The target is the flagellar biosynthesis repressor FlbT from Alphaproteobacteria.

Target sequence: MKIALKSGERLFINGAVIRAERKTSIELMNDAVFLLESHVLQPEEATTPLKQLYFILQTMIMDPAAAPAAKDMFHVVLASVSGAFSSSEVLDKLEEVGQLARKDRWFEAMKTVRALYPLEARLMAADHRARQEEEKASGFSARQPAHSEPHLELV

Starting nanobody, numbered sequentially along its chain: QVQLVESGGGLVQAGGSLRLSCVVSGSIFGTIYMGWYRQAPGKQRELVAAIFSNGNPLYVDSVKGRFTISKDNAKKTVYLQMNSLKPEDTADYFCNLVRLLGSGSDVWGQGTQVTVSS

Here is the predicted structure of the unmutated complex.
Amino acid sequence: MKIALKSGERLFINGAVIRAERKTSIELMNDAVFLLESHVLQPEEATTPLKQLYFILQTMIMDPAAAPAAKDMFHVVLASVSGAFSSSEVLDKLEEVGQLARKDRWFEAMKTVRALYPLEARLMAADHRARQEEEKASGFSARQPAHSEPHLELV
Amino acid sequence: QVQLVESGGGLVQAGGSLRLSCVVSGSIFGTIYMGWYRQAPGKQRELVAAIFSNGNPLYVDSVKGRFTISKDNAKKTVYLQMNSLKPEDTADYFCNLVRLLGSGSDVWGQGTQVTVSS
Repeated sequence: MKIALKSGERLFINGAVIRAERKTSIELMNDAVFLLESHVLQPEEATTPLKQLYFILQTMIMDPAAAPAAKDMFHVVLASVSGAFSSSEVLDKLEEVGQLARKDRWFEAMKTVRALYPLEARLMAADHRARQEEEKASGFSARQPAHSEPHLELV
Repeated sequence: QVQLVESGGGLVQAGGSLRLSCVVSGSIFGTIYMGWYRQAPGKQRELVAAIFSNGNPLYVDSVKGRFTISKDNAKKTVYLQMNSLKPEDTADYFCNLVRLLGSGSDVWGQGTQVTVSS
């Protein structure tokens, strides 16, 4: 497999971090799991449940030595994220993420999570509109305590 | 470079409370989450609670409603408030920090012992 790297682009493979000093191409002569810098989510971007799940998954690839502890974190995060949605499409895909994780197929799990981002955004936007309409219907009534967990449904 | 020091463990009766602290020495830049794990004698280390860089907490079911994780970025400290303690909470408690880095992304403290007597 050939990997094209832009000048200054980083590659994460087996706990190593490789930076291309200039535009180049490298060839992996055998199978290996890796991340390009463009696949890496930054901490300040983890603003949604699915992005937090993605962070845990990327740790498995970026630092295999940290994977045992991160597996525990992954399963707790996956359960928490699954509880935040009622959409059957999301829940079916999160079940697939869990199956991939049990087989140590972290990159495929990451792709599955990333593919859900547009649906998450639609569900969160629909939930936001519903709460705004409820507030308009309530008028000036004091809004009582925040909900303990968001509950999202595909509309 | 980055080191974690736990404190606040001790002996407490069932139903009591303890507050654990984890102080970070060094930079917290690039931290994804900080967490508390525990290990009872003869058992594997298990997650207890975590806090993401955006402040979102996470708890295992066995401690929900009893434990609260929080952080103070100015003091580079993560806290675990443990209420309604049970004998099964007896363990060594370890602070963990995970950073956006290649190898060496996770850092562990030395642990603090919590003993809950009946």

Every structure and binding effect described here is a computer prediction, not a measurement.

What does the replacement S53I do in the binder's CDR2? Predicted binding is greatly reduced. Ser53 only grazes the target's Pro43, and with isoleucine there the binder has no reliable modelled position. A larger, branched side chain may fit poorly, but such a faint contact does not explain the size of the drop.

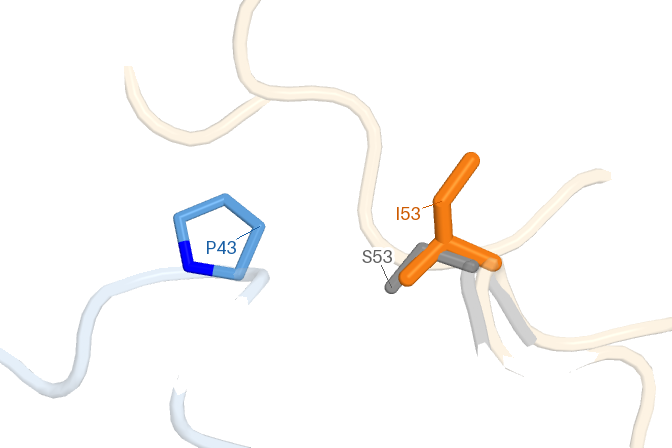
S53I beside target Pro43, with the old side chain in gray, the new one in orange and target residues in blue. Only one of the repeated predictions is pictured each time, with dashes for its possible hydrogen bonds; some don't hold up in repeat predictions, and the text doesn't count them.

How does the binder fare with I32L/G104H/S105K? Its predicted binding is reduced. In the parent sequence (the best design so far), Ile32 of CDR1 rests on target Phe55, while the Gly104 backbone and Ser105 in CDR3 hydrogen-bond to target Asp63. The variant cannot be placed with confidence. Bulkier residues may disturb the loop around Asp63, despite lysine's complementary charge, but this round isolates no single replacement.

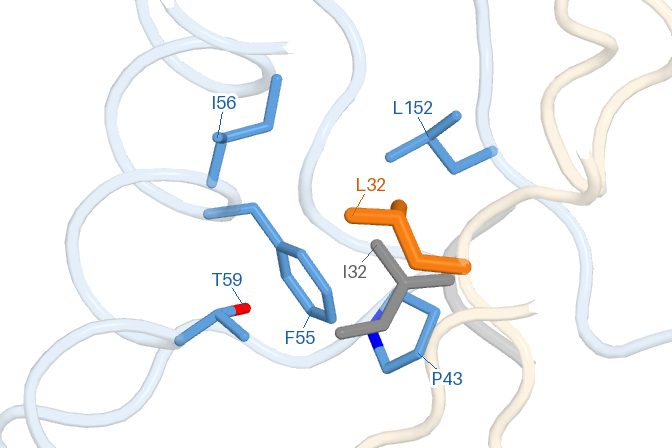
I32L with target Pro43, Phe55, Ile56 and Thr59.

What happens with G104D alone? Predicted binding is sharply reduced. The binder's Gly104 bonds through its backbone to target Asp63, and no dependable complex emerges with aspartate in its place. Repulsion between the acidic side chains is a plausible cause, as is the loss of glycine's backbone freedom.

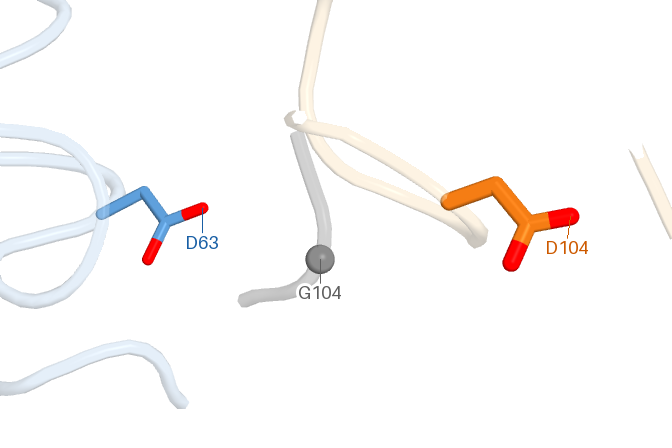
G104D near target Asp63, with the variant laid onto the earlier design's pose.

How does L101F in CDR3 compare with the parent sequence? It reduces predicted binding. Leu101 only brushes target Met62, whereas phenylalanine packs against both Phe12 and Met62. Elsewhere, however, binder Tyr37 stops packing against target Ala69, and binder Ser103 loses its backbone hydrogen bond and packing with target Gly15. The ring's local gain seems to cost more than it returns.

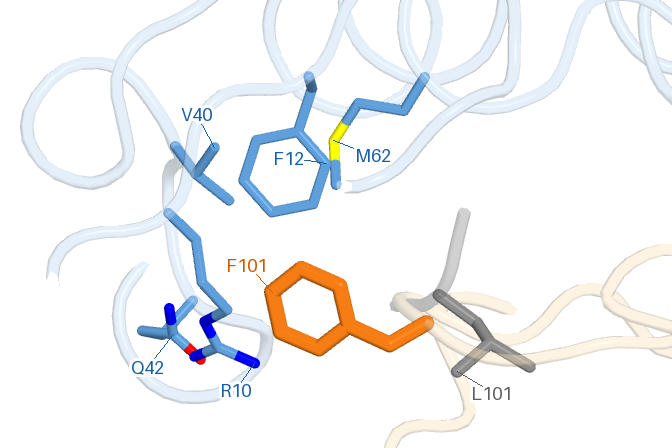
L101F among target Arg10, Phe12, Val40, Gln42 and Met62.

What follows from G30F/F52Y/L100M, which alters each CDR? Predicted binding is reduced by a wide margin. In the parent sequence, Gly30 skims target Pro43, Phe52 lies against target Gln52, Ile56 and Val77, and Leu100 sits among target Val40, Gln42, Pro43 and Met62. The variant has no trustworthy pose. Added bulk at position 30 or a hydroxyl in the largely nonpolar site around position 52 could be responsible, but the effects cannot be separated.

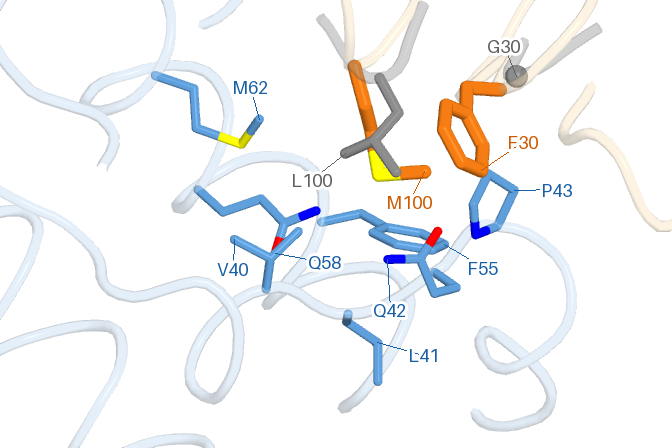
L100M and G30F laid onto the earlier design's pose, with target Val40, Gln42, Pro43, Phe55 and Met62.

And what of F52L/L100W/G102E? This round greatly reduces predicted binding. It changes the size of the binder's packing residues Phe52 and Leu100, and adds a charge at Gly102, which lightly touches target Gly15, Val17, Met62 and Asp63. Tryptophan may crowd its site and glutamate may repel Asp63, but without a convincing model of the complex both remain guesses.

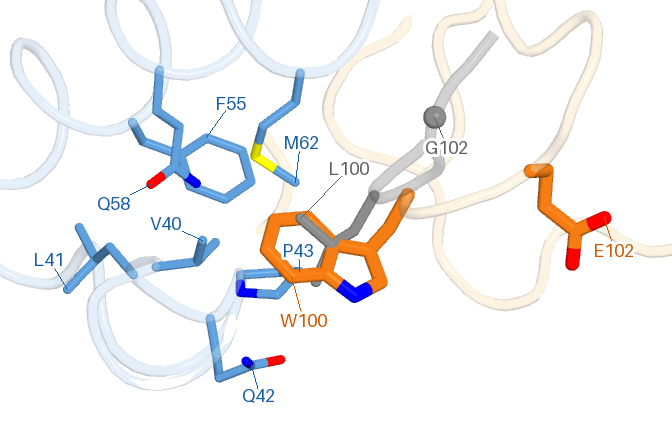
L100W and G102E with target Val40, Gln42, Pro43, Phe55 and Met62.

What does F52T do by itself? Predicted binding is strongly reduced. The binder's Phe52 spans target Gln52, Ile56 and Val77, and the threonine variant finds no reliable placement. A short, polar side chain probably cannot cover this mostly hydrophobic patch.

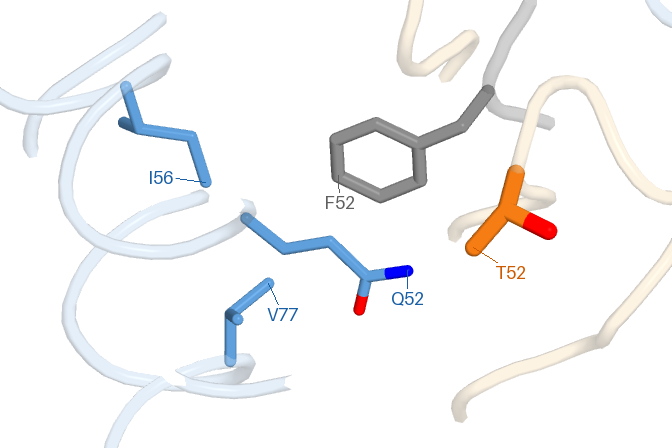
F52T facing target Gln52, Ile56 and Val77.

How does I32L fare on its own? Predicted binding is improved, and this variant becomes the parent sequence. Leucine packs against target Phe55 just as isoleucine does, so the contacts leave the gain unexplained; branching farther from the backbone may simply fit better. The decline in the second round now appears to stem from G104H, S105K or both.

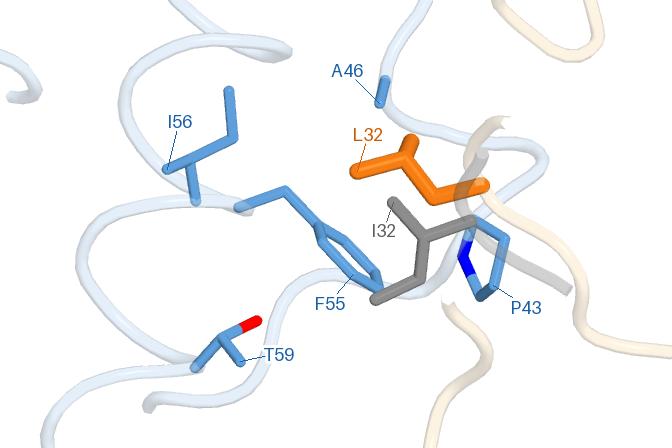
I32L with target Pro43, Ala46, Phe55, Ile56 and Thr59.

With Leu32 in place, what does the neighboring replacement Y33W bring? It brings a large reduction in predicted binding. The binder's Tyr33 leans on target Met73, and the tryptophan variant cannot be positioned with any certainty. The larger ring may lack room among its present neighbors.

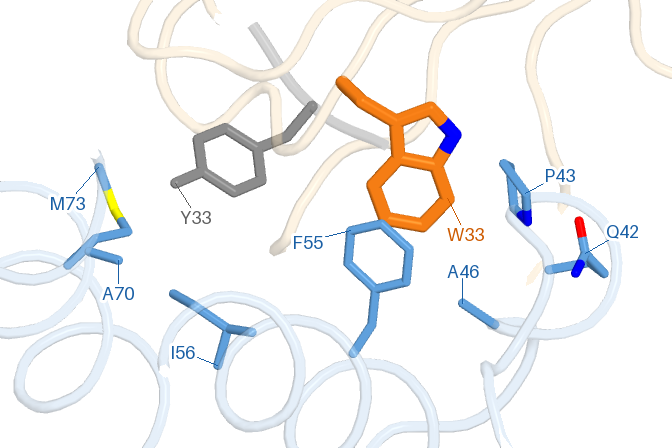
Y33W with target Phe55, Ile56, Ala70 and Met73.

What is the effect of L100F in CDR3? Predicted binding is reduced. Phenylalanine meets the same target residues as leucine: Val40, Gln42, Pro43, Phe55 and Met62. Binder Ser103, however, loses its backbone hydrogen bond and packing with target Gly15. As with L101F, the ring may displace another part of the loop.

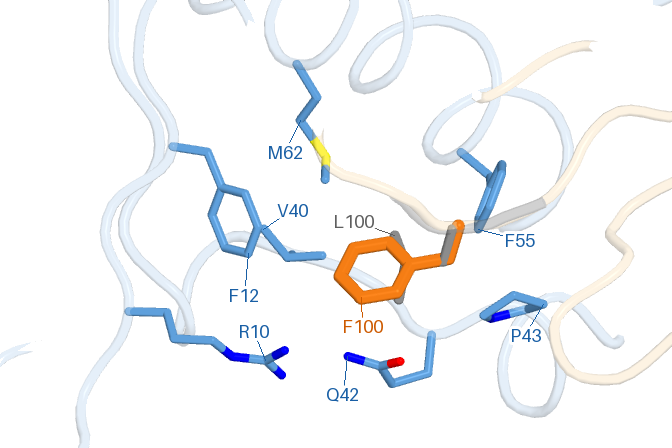
L100F among target Val40, Gln42, Pro43, Phe55 and Met62.

How does the binder respond to D106N? Its predicted binding is reduced. Asp106 in CDR3 packs against target Ala66 and lies near the like-charged Asp63. Asparagine keeps the packing and removes the charge, but binder Ser103 parts from target Gly15, and binder Gly104 loses its backbone bond to Asp63. In this pose, those losses apparently outweigh any relief from repulsion.

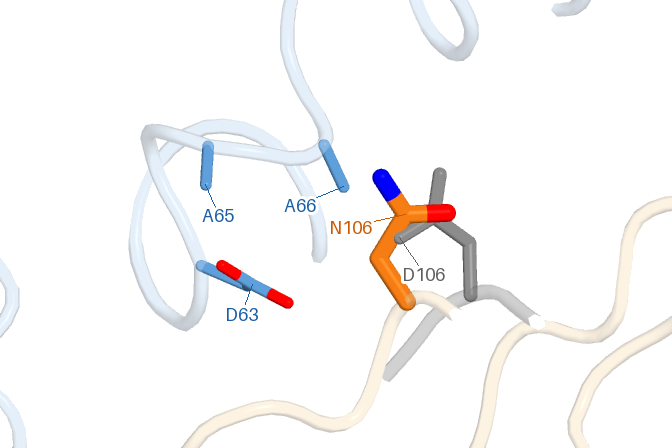
D106N beside target Asp63, Ala65 and Ala66.

What comes of Y33W/F52M/L58F, across CDR1 and CDR2? Predicted binding is improved, and all three replacements join Leu32 in the parent sequence. The binder shifts on the target. Where Tyr33 meets target Met73, Trp33 also reaches Ile56, Thr59 and Ala70. Met52 keeps contact with target Gln52 but trades Ile56 and Val77 for Phe55. Phe58 exchanges leucine's contact with target Val76 for Gln52, Met73, Val77 and Ser80.

Other binder residues adjust too: Leu32 gains target Thr59, Tyr37 moves its hydrogen bond and packing from target Ala69 to Asp72, and Leu100 leaves target Val40. Since Y33W alone fares so poorly, the replacements probably cooperate, with flexible methionine perhaps making room for tryptophan at Ile56 while phenylalanine takes over Val77. None can be credited individually.

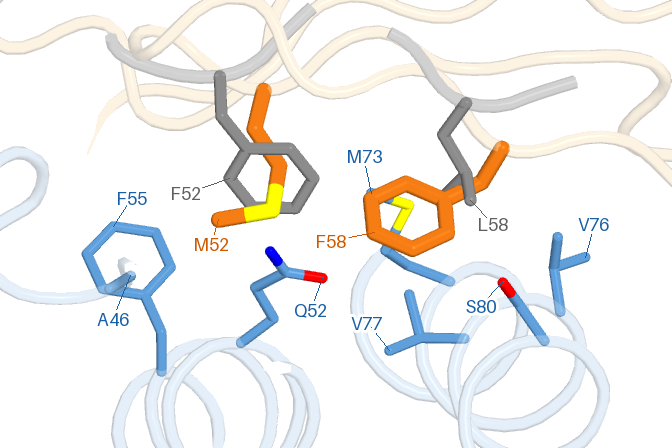
L58F and F52M with target Gln52, Phe55, Met73, Val76, Val77 and Ser80.

Where does I28T/L100F/D106N leave the design? Predicted binding is essentially unchanged, and the parent sequence stays. Binder position 28 makes no lasting target contact with either residue, and position 100 touches target Met62 either way. Whereas Asp106 only grazes target Ala69, Asn106 hydrogen-bonds to the backbone of Ala65 and packs against Ala66. Losses may offset this, as binder Leu32 leaves target Thr59, Phe58 leaves target Gln52, and Asn54 loses its bond to the backbone of target Pro43.

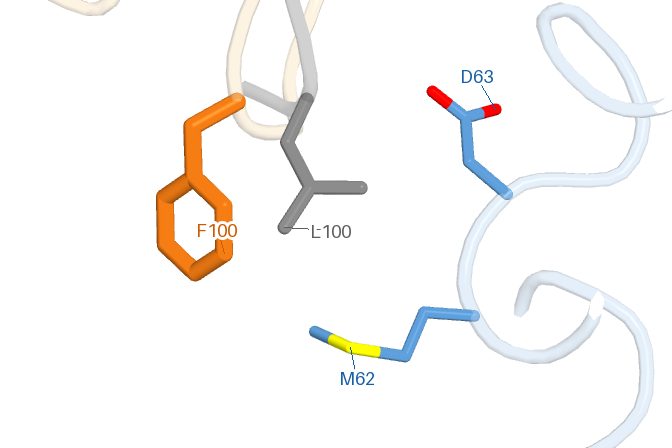
L100F near target Met62 and Asp63.

What does D106N alone do in the current parent sequence? It leaves predicted binding about the same and is not kept. Asparagine replaces a glancing contact with target Ala69 by a hydrogen bond to the backbone of Ala65, with no evident benefit. The CDR3 losses of the earlier D106N round do not recur, which may explain why it is now tolerated.

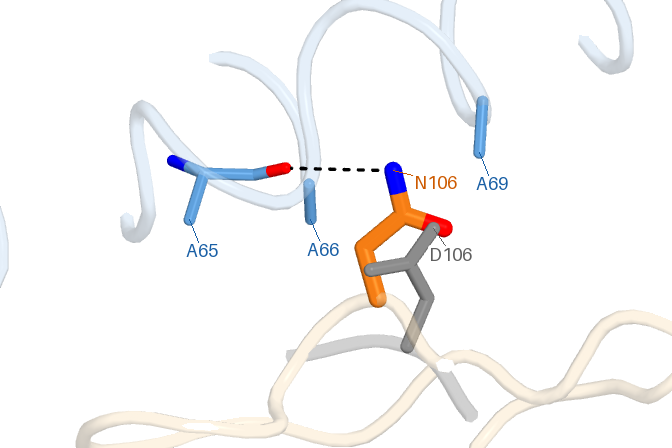
D106N beside target Ala65, Ala66 and Ala69.

How does I28P in CDR1 turn out? Predicted binding is reduced. Neither residue touches the target consistently, yet the pose moves. Binder Leu32 and Tyr37 lose their packing against target Thr59 and Asp72, respectively, and binder Asn54 loses its bond to the backbone of target Pro43. Proline's constrained backbone may reshape CDR1 and so act from a distance.

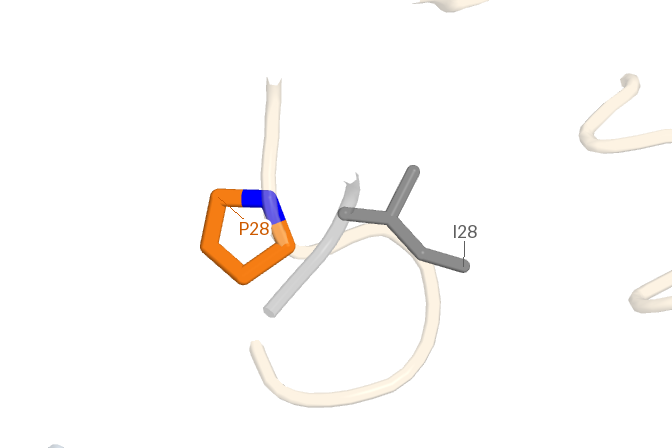
I28P with the old binder laid onto the new pose and no target residue close enough to be drawn.

The best design overall carries I32L/Y33W/F52M/L58F. Its predicted binding is greatly improved over the start, and its modelled interface is moderately confident.

Final sequence: QVQLVESGGGLVQAGGSLRLSCVVSGSIFGTLWMGWYRQAPGKQRELVAAIMSNGNPFYVDSVKGRFTISKDNAKKTVYLQMNSLKPEDTADYFCNLVRLLGSGSDVWGQGTQVTVSS

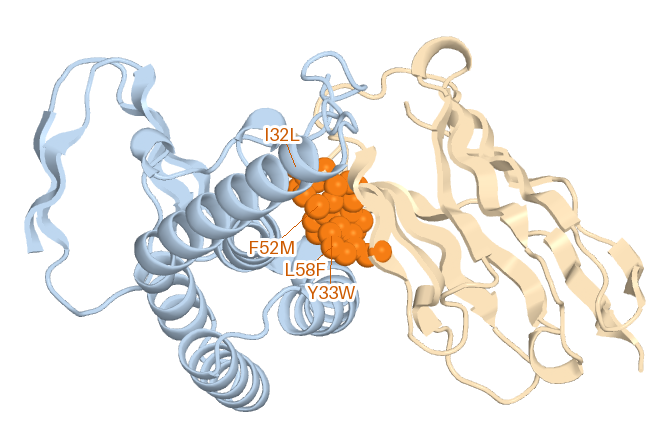
The final complex, with the target in pale blue, the binder in pale orange and side chains that differ from the start as orange spheres.

Against FlbT, the predictions favor hydrophobic side chains fitted together over the target's helical surface around Phe55, Ile56, Thr59, Met73 and Val77. On the binder, that means leucine at 32 and, as a set, tryptophan at 33, flexible methionine at 52 and aromatic phenylalanine at 58. Binder Leu47 and Ala50 extend the packing over target Asp72, Met73 and Val76, while Leu100 covers target Met62. The hydrogen bonds come from polar side chains: binder Tyr37 to target Asp72, and binder Asn54 to the backbone of target Pro43 and Ala46.

In the settings tried, the predictions disfavor threonine at 52, isoleucine at 53, proline at 28, tryptophan at 33 without its partners, and an acidic residue at 104 near target Asp63. Phenylalanine at 100 or 101 and asparagine at 106 offer no gain, so the predictions favor leaving CDR3 as it starts and refining the packing of CDR1 and CDR2 together.